Designing an antibody Fv against a bacterial mRNA interferase

The target is a bacterial mRNA interferase, a type of enzyme that cleaves messenger RNA. The site spans strands, loops and a short helical stretch, and mixes charged residues, especially arginines, with nonpolar surface.

Target sequence: MKMKSDEPAEVRRGDILWINCDPSVGAEPRKTRTCLVVSNDLANRFGQAVTVIPTQRYSAERARRAYMVDLRGPRSDLPSARVANASMIMTYDRSRIAARAGRVSRETLRAVDSALALHLGIEAAREAG

Starting antibody: VH: QVELVQSGAEVKKPGESLKISCKGSGYNFKYYYVGWVRQAPGKGLEWMGEIYAALSLIEYSPSFQGQVTISADKSISTAYLQWSSLKASDTAMYYCARESGIIYGLLYWGQGTLVTVSS VL: DIALTQPASVSGSPGQSITISCTGTSSNIGMGGDVSWYQQHPGKAPKLMIYETSKRLSGVSNRFSGSKSGNTASLTISGLQAEDEADYYCSSINDSTDWFVFGGGTKLTVL

Backbone model:
Amino acid sequence: MKMKSDEPAEVRRGDILWINCDPSVGAEPRKTRTCLVVSNDLANRFGQAVTVIPTQRYSAERARRAYMVDLRGPRSDLPSARVANASMIMTYDRSRIAARAGRVSRETLRAVDSALALHLGIEAAREAG
Amino acid sequence: QVELVQSGAEVKKPGESLKISCKGSGYNFKYYYVGWVRQAPGKGLEWMGEIYAALSLIEYSPSFQGQVTISADKSISTAYLQWSSLKASDTAMYYCARESGIIYGLLYWGQGTLVTVSS
Amino acid sequence: DIALTQPASVSGSPGQSITISCTGTSSNIGMGGDVSWYQQHPGKAPKLMIYETSKRLSGVSNRFSGSKSGNTASLTISGLQAEDEADYYCSSINDSTDWFVFGGGTKLTVL
């Protein structure tokens, strides 16, 4: 009998994945690290790539930056307290995905949306809020 | 209770191999980095590197790349630090340590393993 | 690979206040992150005392306080007591590499 829970799960916006970011150049993310999926679920379902932002260790100094989103939460399977760096948007082939680590809340995703819009110079949908 | 318990003190000669251990308990060992810290006699703390056992992800500080091997056996919740050929300059106290999942910093430390390498 | 700079030693008498400095760069203390402080008594493992620059761990005396300004962090111990005699290490994260960086350590002597 085949255990479905061990198969690669469908990637969704808000998932946290372990991604092999190497080889990398300069300021690009390096190593295998946790990354937050920010591509929409249509792209995630039918695309061969995933767009993500990397995580880094948490610090209060980092969390004050407008492009950083605090990911701390209880029962996270993250390796340490983390922030997501929305200034480092990367699109990776799915073959770089090593494992799943978890998901973020809807509230956290809203903070990510704001950080991405700021970094990309996009005027977020201000009338929605 | 998170606990890190290290293997006992070692007395070795130059050229010998050595593998010391750090066993974690009270948490899901494989989902947290375990780091290694060296302290030479009368000297300060030096970060050596770390391992995330679930994926065998290993990072070394530049000073220790190629000088030691970090590994783990996740089935027994144990991390290892290993030398293929010890030098007298490897004489030091070695600690394993782990971050908190919630706060920044190395909250949990092993008791240390004294390694003495003398001719 | 840039170590944080601490004075090699500091001394004080019981009841006095002392300050231990920890100087790094914009890429670690300045930009990279918060400062942690560790206390190490002889023959013992280091013990985390201060995290996030100024927050005390539960059970750490309020005589210990931390701060930073620019690239320099400070640990201040007020009301110095004999049991405060130990080695003290600062630590931060390198902003680009995420490695822990330690200071060289400061031996505190209580006269």

Nothing here is measured in a lab: the structures are predicted, and each effect is judged from the computed interface. Antibody residues are marked HC (heavy chain) or LC (light chain), unmarked residues belong to the target, and numbering runs sequentially along each chain. Each mutant is built on the running best and compared with it, beginning with the starting antibody.

What happens when HC E99M and HC S100G are made together in CDR-H3? HC Glu99 lies against Arg57 and forms a salt bridge with it, while HC Ser100 only grazes Ser80 and Ala81. Computed binding goes down sharply, and the pair is dropped. No reliable pose emerges. Losing the charge that pairs with Arg57 is a likely cause, though glycine may also loosen the loop.

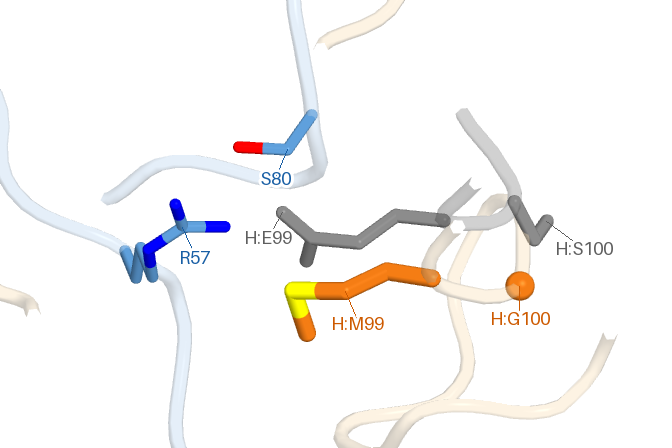
HC E99M and HC S100G beside Arg57 and Ser80, with old side chains in gray, new ones in orange and target residues in blue. Throughout, dashed lines are the polar contacts of just the one model drawn; the description keeps to bonds found in a majority of the models.

LC Ile93, in CDR-L3, also rests against Arg57. How does LC I93W fare? It is predicted to be very harmful, so isoleucine stays. The antibody cannot be placed with confidence, perhaps because the bulky indole crowds the residues around the arginine.

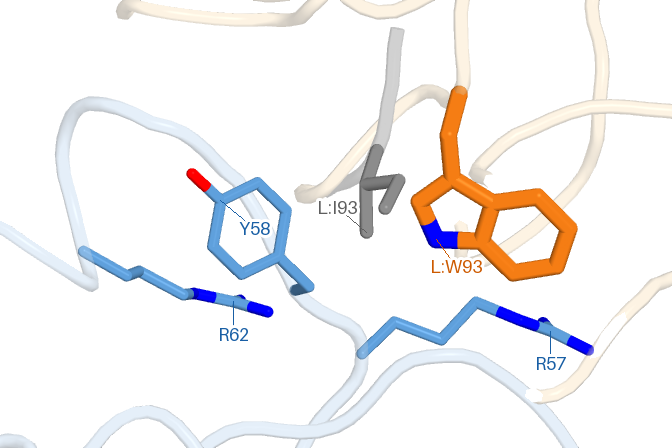
LC I93W with the target's Arg57, Tyr58 and Arg62.

In CDR-L1, LC Met31 hydrogen-bonds to Arg65 through its backbone. Does removing the side chain with LC M31G matter? The mutation is predicted to be harmless, but brings no gain and is not kept. Glycine merely brushes Glu61 and Arg65, suggesting that neither the methionine nor that bond contributes much.

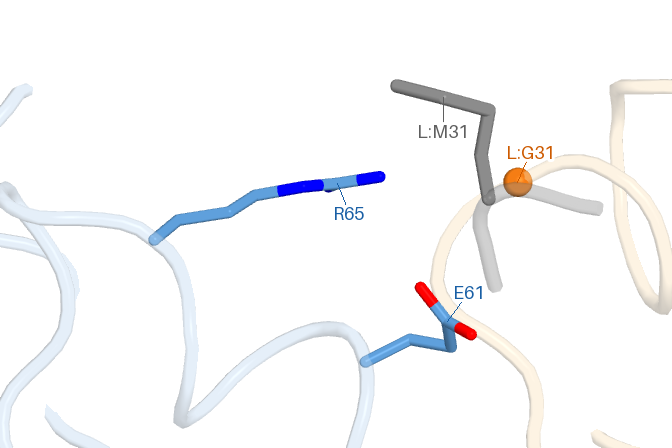
LC M31G near the target's Glu61 and Arg65.

What about LC D95I, in CDR-L3? LC Asp95 forms salt bridges with Arg62 and Arg65, and its backbone hydrogen-bonds to Arg62. This mutant underperforms in silico and is set aside. Its pose is uncertain, but isoleucine cannot pair with either arginine's charge, which probably accounts for the loss.

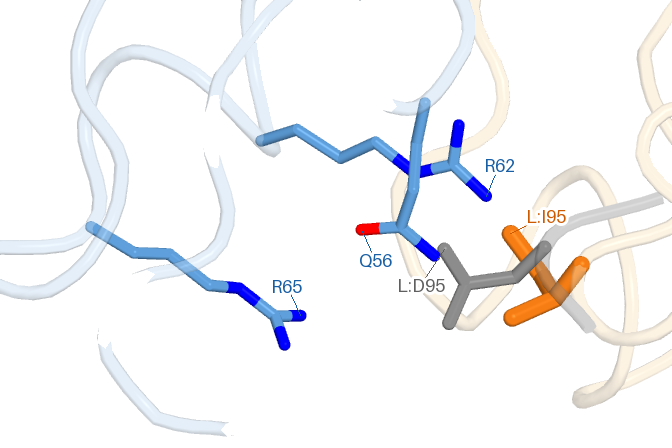
LC D95I with the target's Gln56, Arg62 and Arg65.

HC Tyr32, in CDR-H1, lightly touches Ser76, Leu78 and Pro79. What does HC Y32Q do? Computed binding stays about level, and the running best stands. Glutamine still skims Leu78 and Pro79, so the ring seems to add little here.

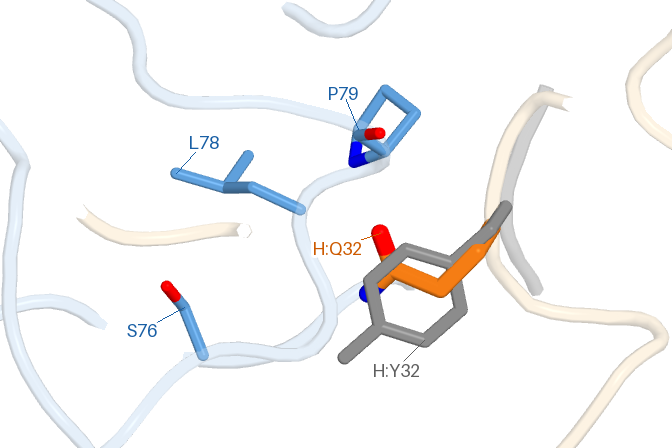
HC Y32Q beside the target's Ser76, Leu78 and Pro79.

And if that tyrosine changes through HC Y32N, together with HC G101S in CDR-H3, where glycine grazes Ser80 and Ala81? The pair is predicted to be harmless, with no advantage, and neither mutation is carried forward. Asparagine just reaches Pro79, and serine keeps the glycine's faint contacts. The salt bridge from HC Glu59 to Lys31 disappears, apparently at little cost.

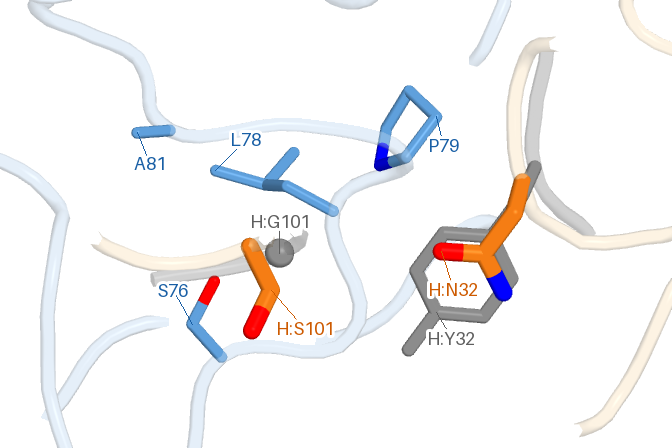
HC G101S and HC Y32N with the target's Ser76, Leu78, Pro79 and Ala81.

What would you expect from HC Y52F with LC D98E? HC Tyr52, in CDR-H2, lies against Trp18 and Pro79. LC Asp98, in CDR-L3, sits against Arg57, shares hydrogen bonds with it involving both backbones, and forms a salt bridge with Arg62. The pair is predicted to destabilize the complex severely and is discarded. There is no trustworthy pose to inspect. Glutamate's extra carbon may upset a close-fitting network, but the missing tyrosine hydroxyl could also matter.

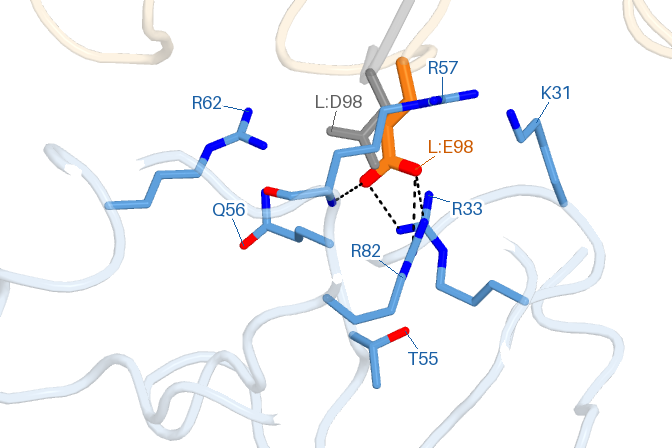
LC D98E among target residues including Gln56, Arg57, Arg62 and Arg82.

HC Tyr33, in CDR-H1, also leans on Trp18 and Pro79. How does HC Y33N compare? It roughly matches the running best in silico and is not adopted. Asparagine makes only glancing contact with Arg57 and Pro79, and the contacts do not explain why the lost packing costs so little.

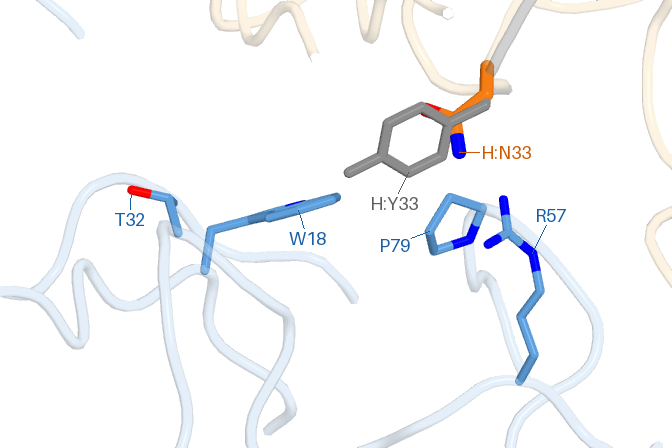
HC Y33N with the target's Trp18, Thr32, Arg57 and Pro79.

HC Ala54, in CDR-H2, has no consistent contact with the target. Does HC A54R change anything? Computed binding goes up, and this mutant becomes the running best. HC Arg54 hydrogen-bonds to the backbone of Arg100, in a strand. Its long side chain presumably carries a donor across a gap that alanine leaves open.

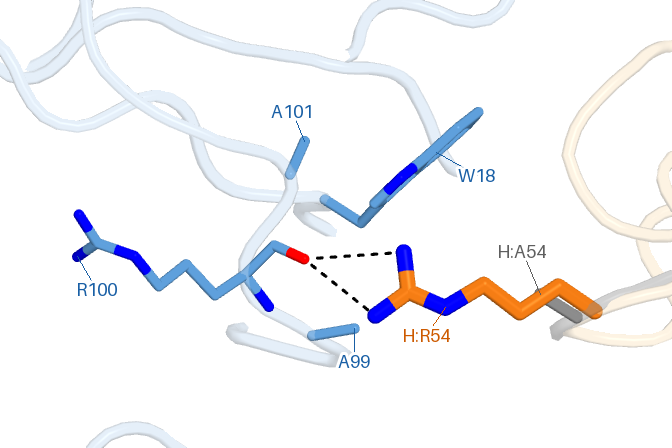
HC A54R near the target's Trp18, Ala99, Arg100 and Ala101.

What does LC D98T do on this background? Here LC Asp98 nestles against Gln56 and Arg57, with its hydrogen bonds to Arg57 and salt bridge to Arg62 in place. The mutation is predicted to be very harmful, and aspartate is retained. No dependable pose results. Threonine lacks the charge, while the earlier glutamate has the charge but a longer reach, so both properties may count, although only threonine is tested alone.

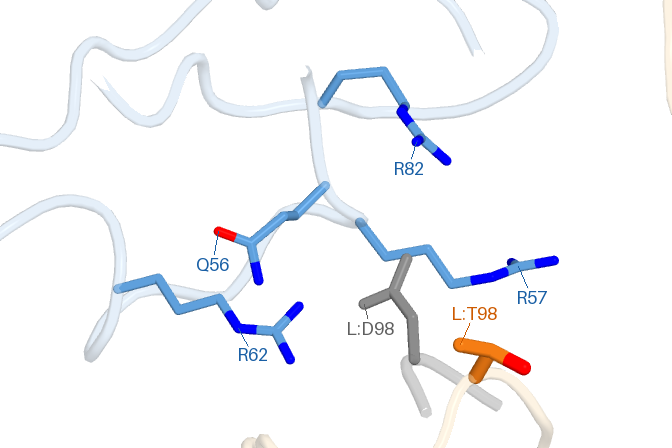
LC D98T with the target's Gln56, Arg57, Arg62 and Arg82.

Return to HC Gly101, in faint contact with Ser80 and Ala81. What follows from HC G101Q? The mutant outperforms the running best in silico and replaces it. Glutamine lies against Leu78 and hydrogen-bonds to its backbone. Nearby, HC Glu99 now meets Ser80, HC Ser100 bonds backbone to backbone with Ala81, and the backbone of HC Ile102 bonds to Arg72. Glutamine may reach where the shorter serine cannot, settling CDR-H3 against this target loop.

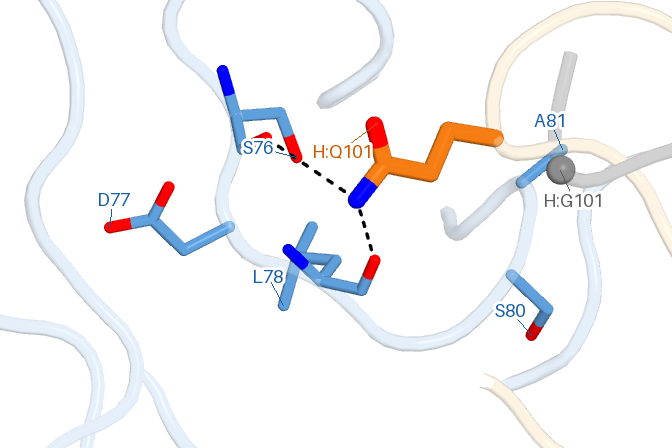
HC G101Q beside the target's Ser76, Asp77, Leu78, Ser80 and Ala81.

How about HC R54K together with LC G30D? HC Arg54 holds the backbone of Arg100, and LC Gly30, in CDR-L1, brushes Glu61. Computed binding goes down, so neither is kept. Lysine finds no lasting contact, aspartate still only brushes Glu61, and the backbone bond from LC Gly32 to Arg62 is lost. Lysine may be a poor substitute for arginine's broad hydrogen-bonding group, or the new acid may repel Glu61; this mutant cannot separate the two.

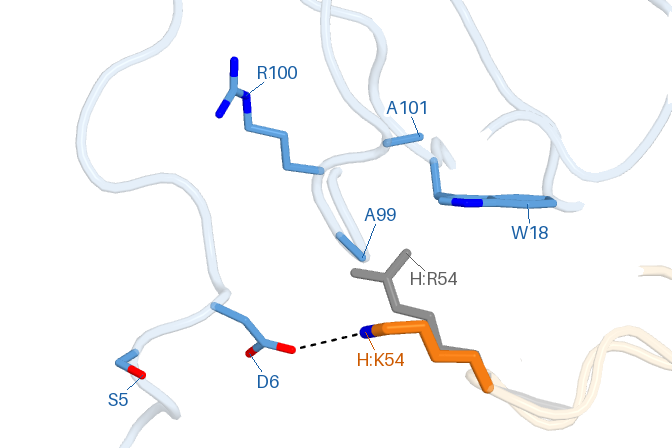
HC R54K with target residues including Trp18, Ala99 and Arg100.

HC Leu57, in CDR-H2, presses against Trp18 and Thr32. What is the effect of shortening it with HC L57V? Computed binding hardly moves, and leucine stays. Valine keeps both contacts, so either nonpolar side chain seems to serve. HC Glu59 gains a salt bridge with Arg30, without evident benefit.

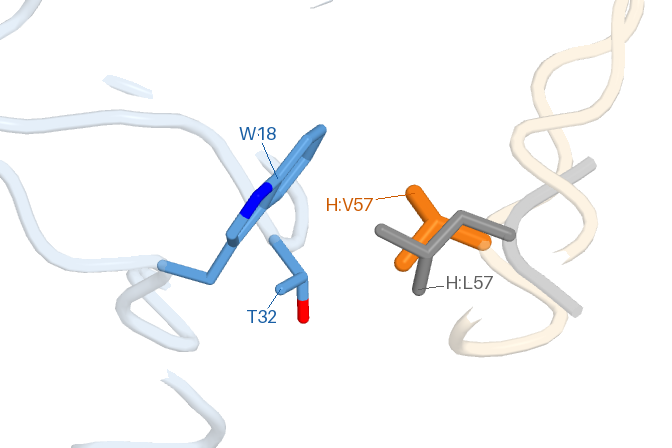
HC L57V beside the target's Trp18 and Thr32.

HC Glu99 now touches Ser80 as well as its salt-bridge partner, Arg57. How does an aromatic ring do there, in HC E99Y? It is predicted to destabilize the complex greatly and is rejected. Tyrosine still lies against Arg57, now joined by HC Tyr104, but the salt bridge is gone. LC Phe100 loses Arg57, and the hydrogen bonds from LC Gly32 to Arg62 and from LC Asp34 to the Glu61 backbone vanish. As with methionine, nonpolar contact apparently cannot replace the charge.

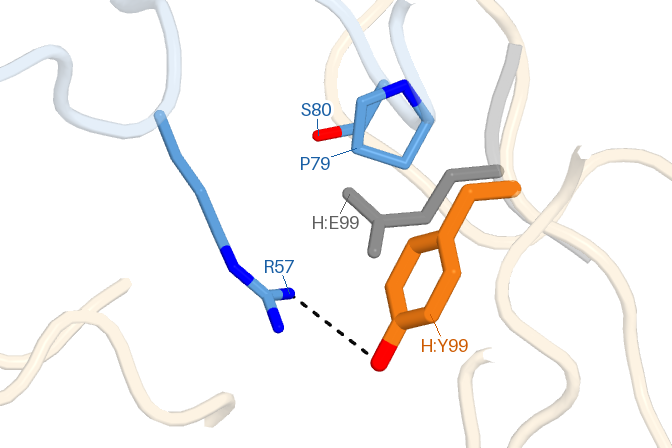
HC E99Y with the target's Arg57, Pro79 and Ser80.

What happens with HC Y31K plus HC Y104P? HC Tyr31, in CDR-H1, skims Leu78 and Pro79, while HC Tyr104, in CDR-H3, rests on Tyr58. The pair is predicted to be very helpful and enters the running best. HC Lys31 lies against Asp77 and forms a salt bridge with it, HC Pro104 keeps the contact with Tyr58, and HC Tyr52 gains a hydrogen bond to Trp18. The new charge pair may help, and proline may stiffen the loop, but neither mutation can be credited alone.

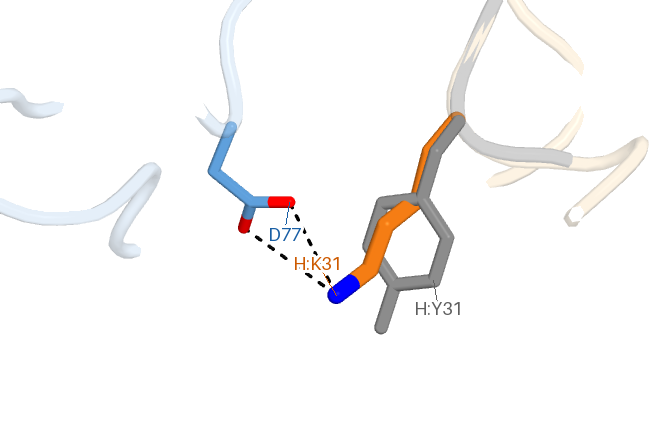
HC Y31K beside the target's Asp77.

The best design overall carries HC Y31K, HC A54R, HC G101Q and HC Y104P. It far outperforms the start in silico, and its interface is predicted with confidence.

Final sequence: VH: QVELVQSGAEVKKPGESLKISCKGSGYNFKKYYVGWVRQAPGKGLEWMGEIYARLSLIEYSPSFQGQVTISADKSISTAYLQWSSLKASDTAMYYCARESQIIPGLLYWGQGTLVTVSS VL: DIALTQPASVSGSPGQSITISCTGTSSNIGMGGDVSWYQQHPGKAPKLMIYETSKRLSGVSNRFSGSKSGNTASLTISGLQAEDEADYYCSSINDSTDWFVFGGGTKLTVL

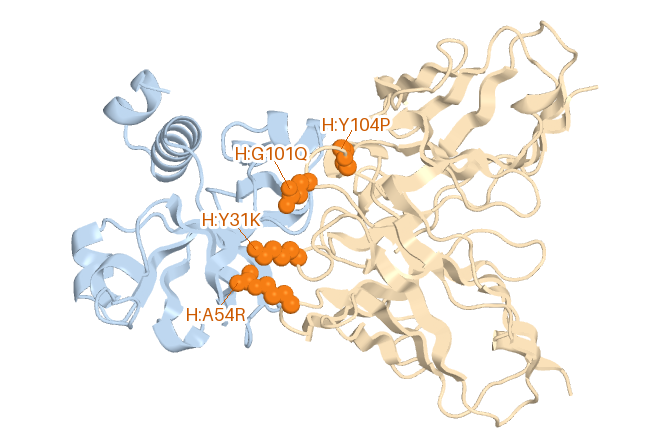
The whole final complex, with the target in pale blue, the antibody in pale orange and side chains that differ from the start as orange spheres.

So what does this target want? The predictions favor acids facing its arginines: glutamate at HC 99 for Arg57, and aspartates at LC 95 and LC 98 for the patch formed by Arg57, Arg62 and Arg65. LC Ile93 suits the space beside Arg57, which HC Glu50 and LC Phe100 also contact, though those two are untested. Trp18 is covered by HC Tyr52, HC Leu55 and a nonpolar residue at HC 57, either leucine or valine.

Around that core, the predictions favor long polar side chains that reach the target's backbone, namely arginine at HC 54 and glutamine at HC 101. They also favor lysine at HC 31 facing Asp77, combined with proline at HC 104 against Tyr58. LC 31, HC 32 and HC 33 tolerate the smaller residues tried. The predictions argue against removing the core acids or placing a bulky ring at LC 93, and they call for caution with even conservative swaps around HC 52, HC 54 and LC 98.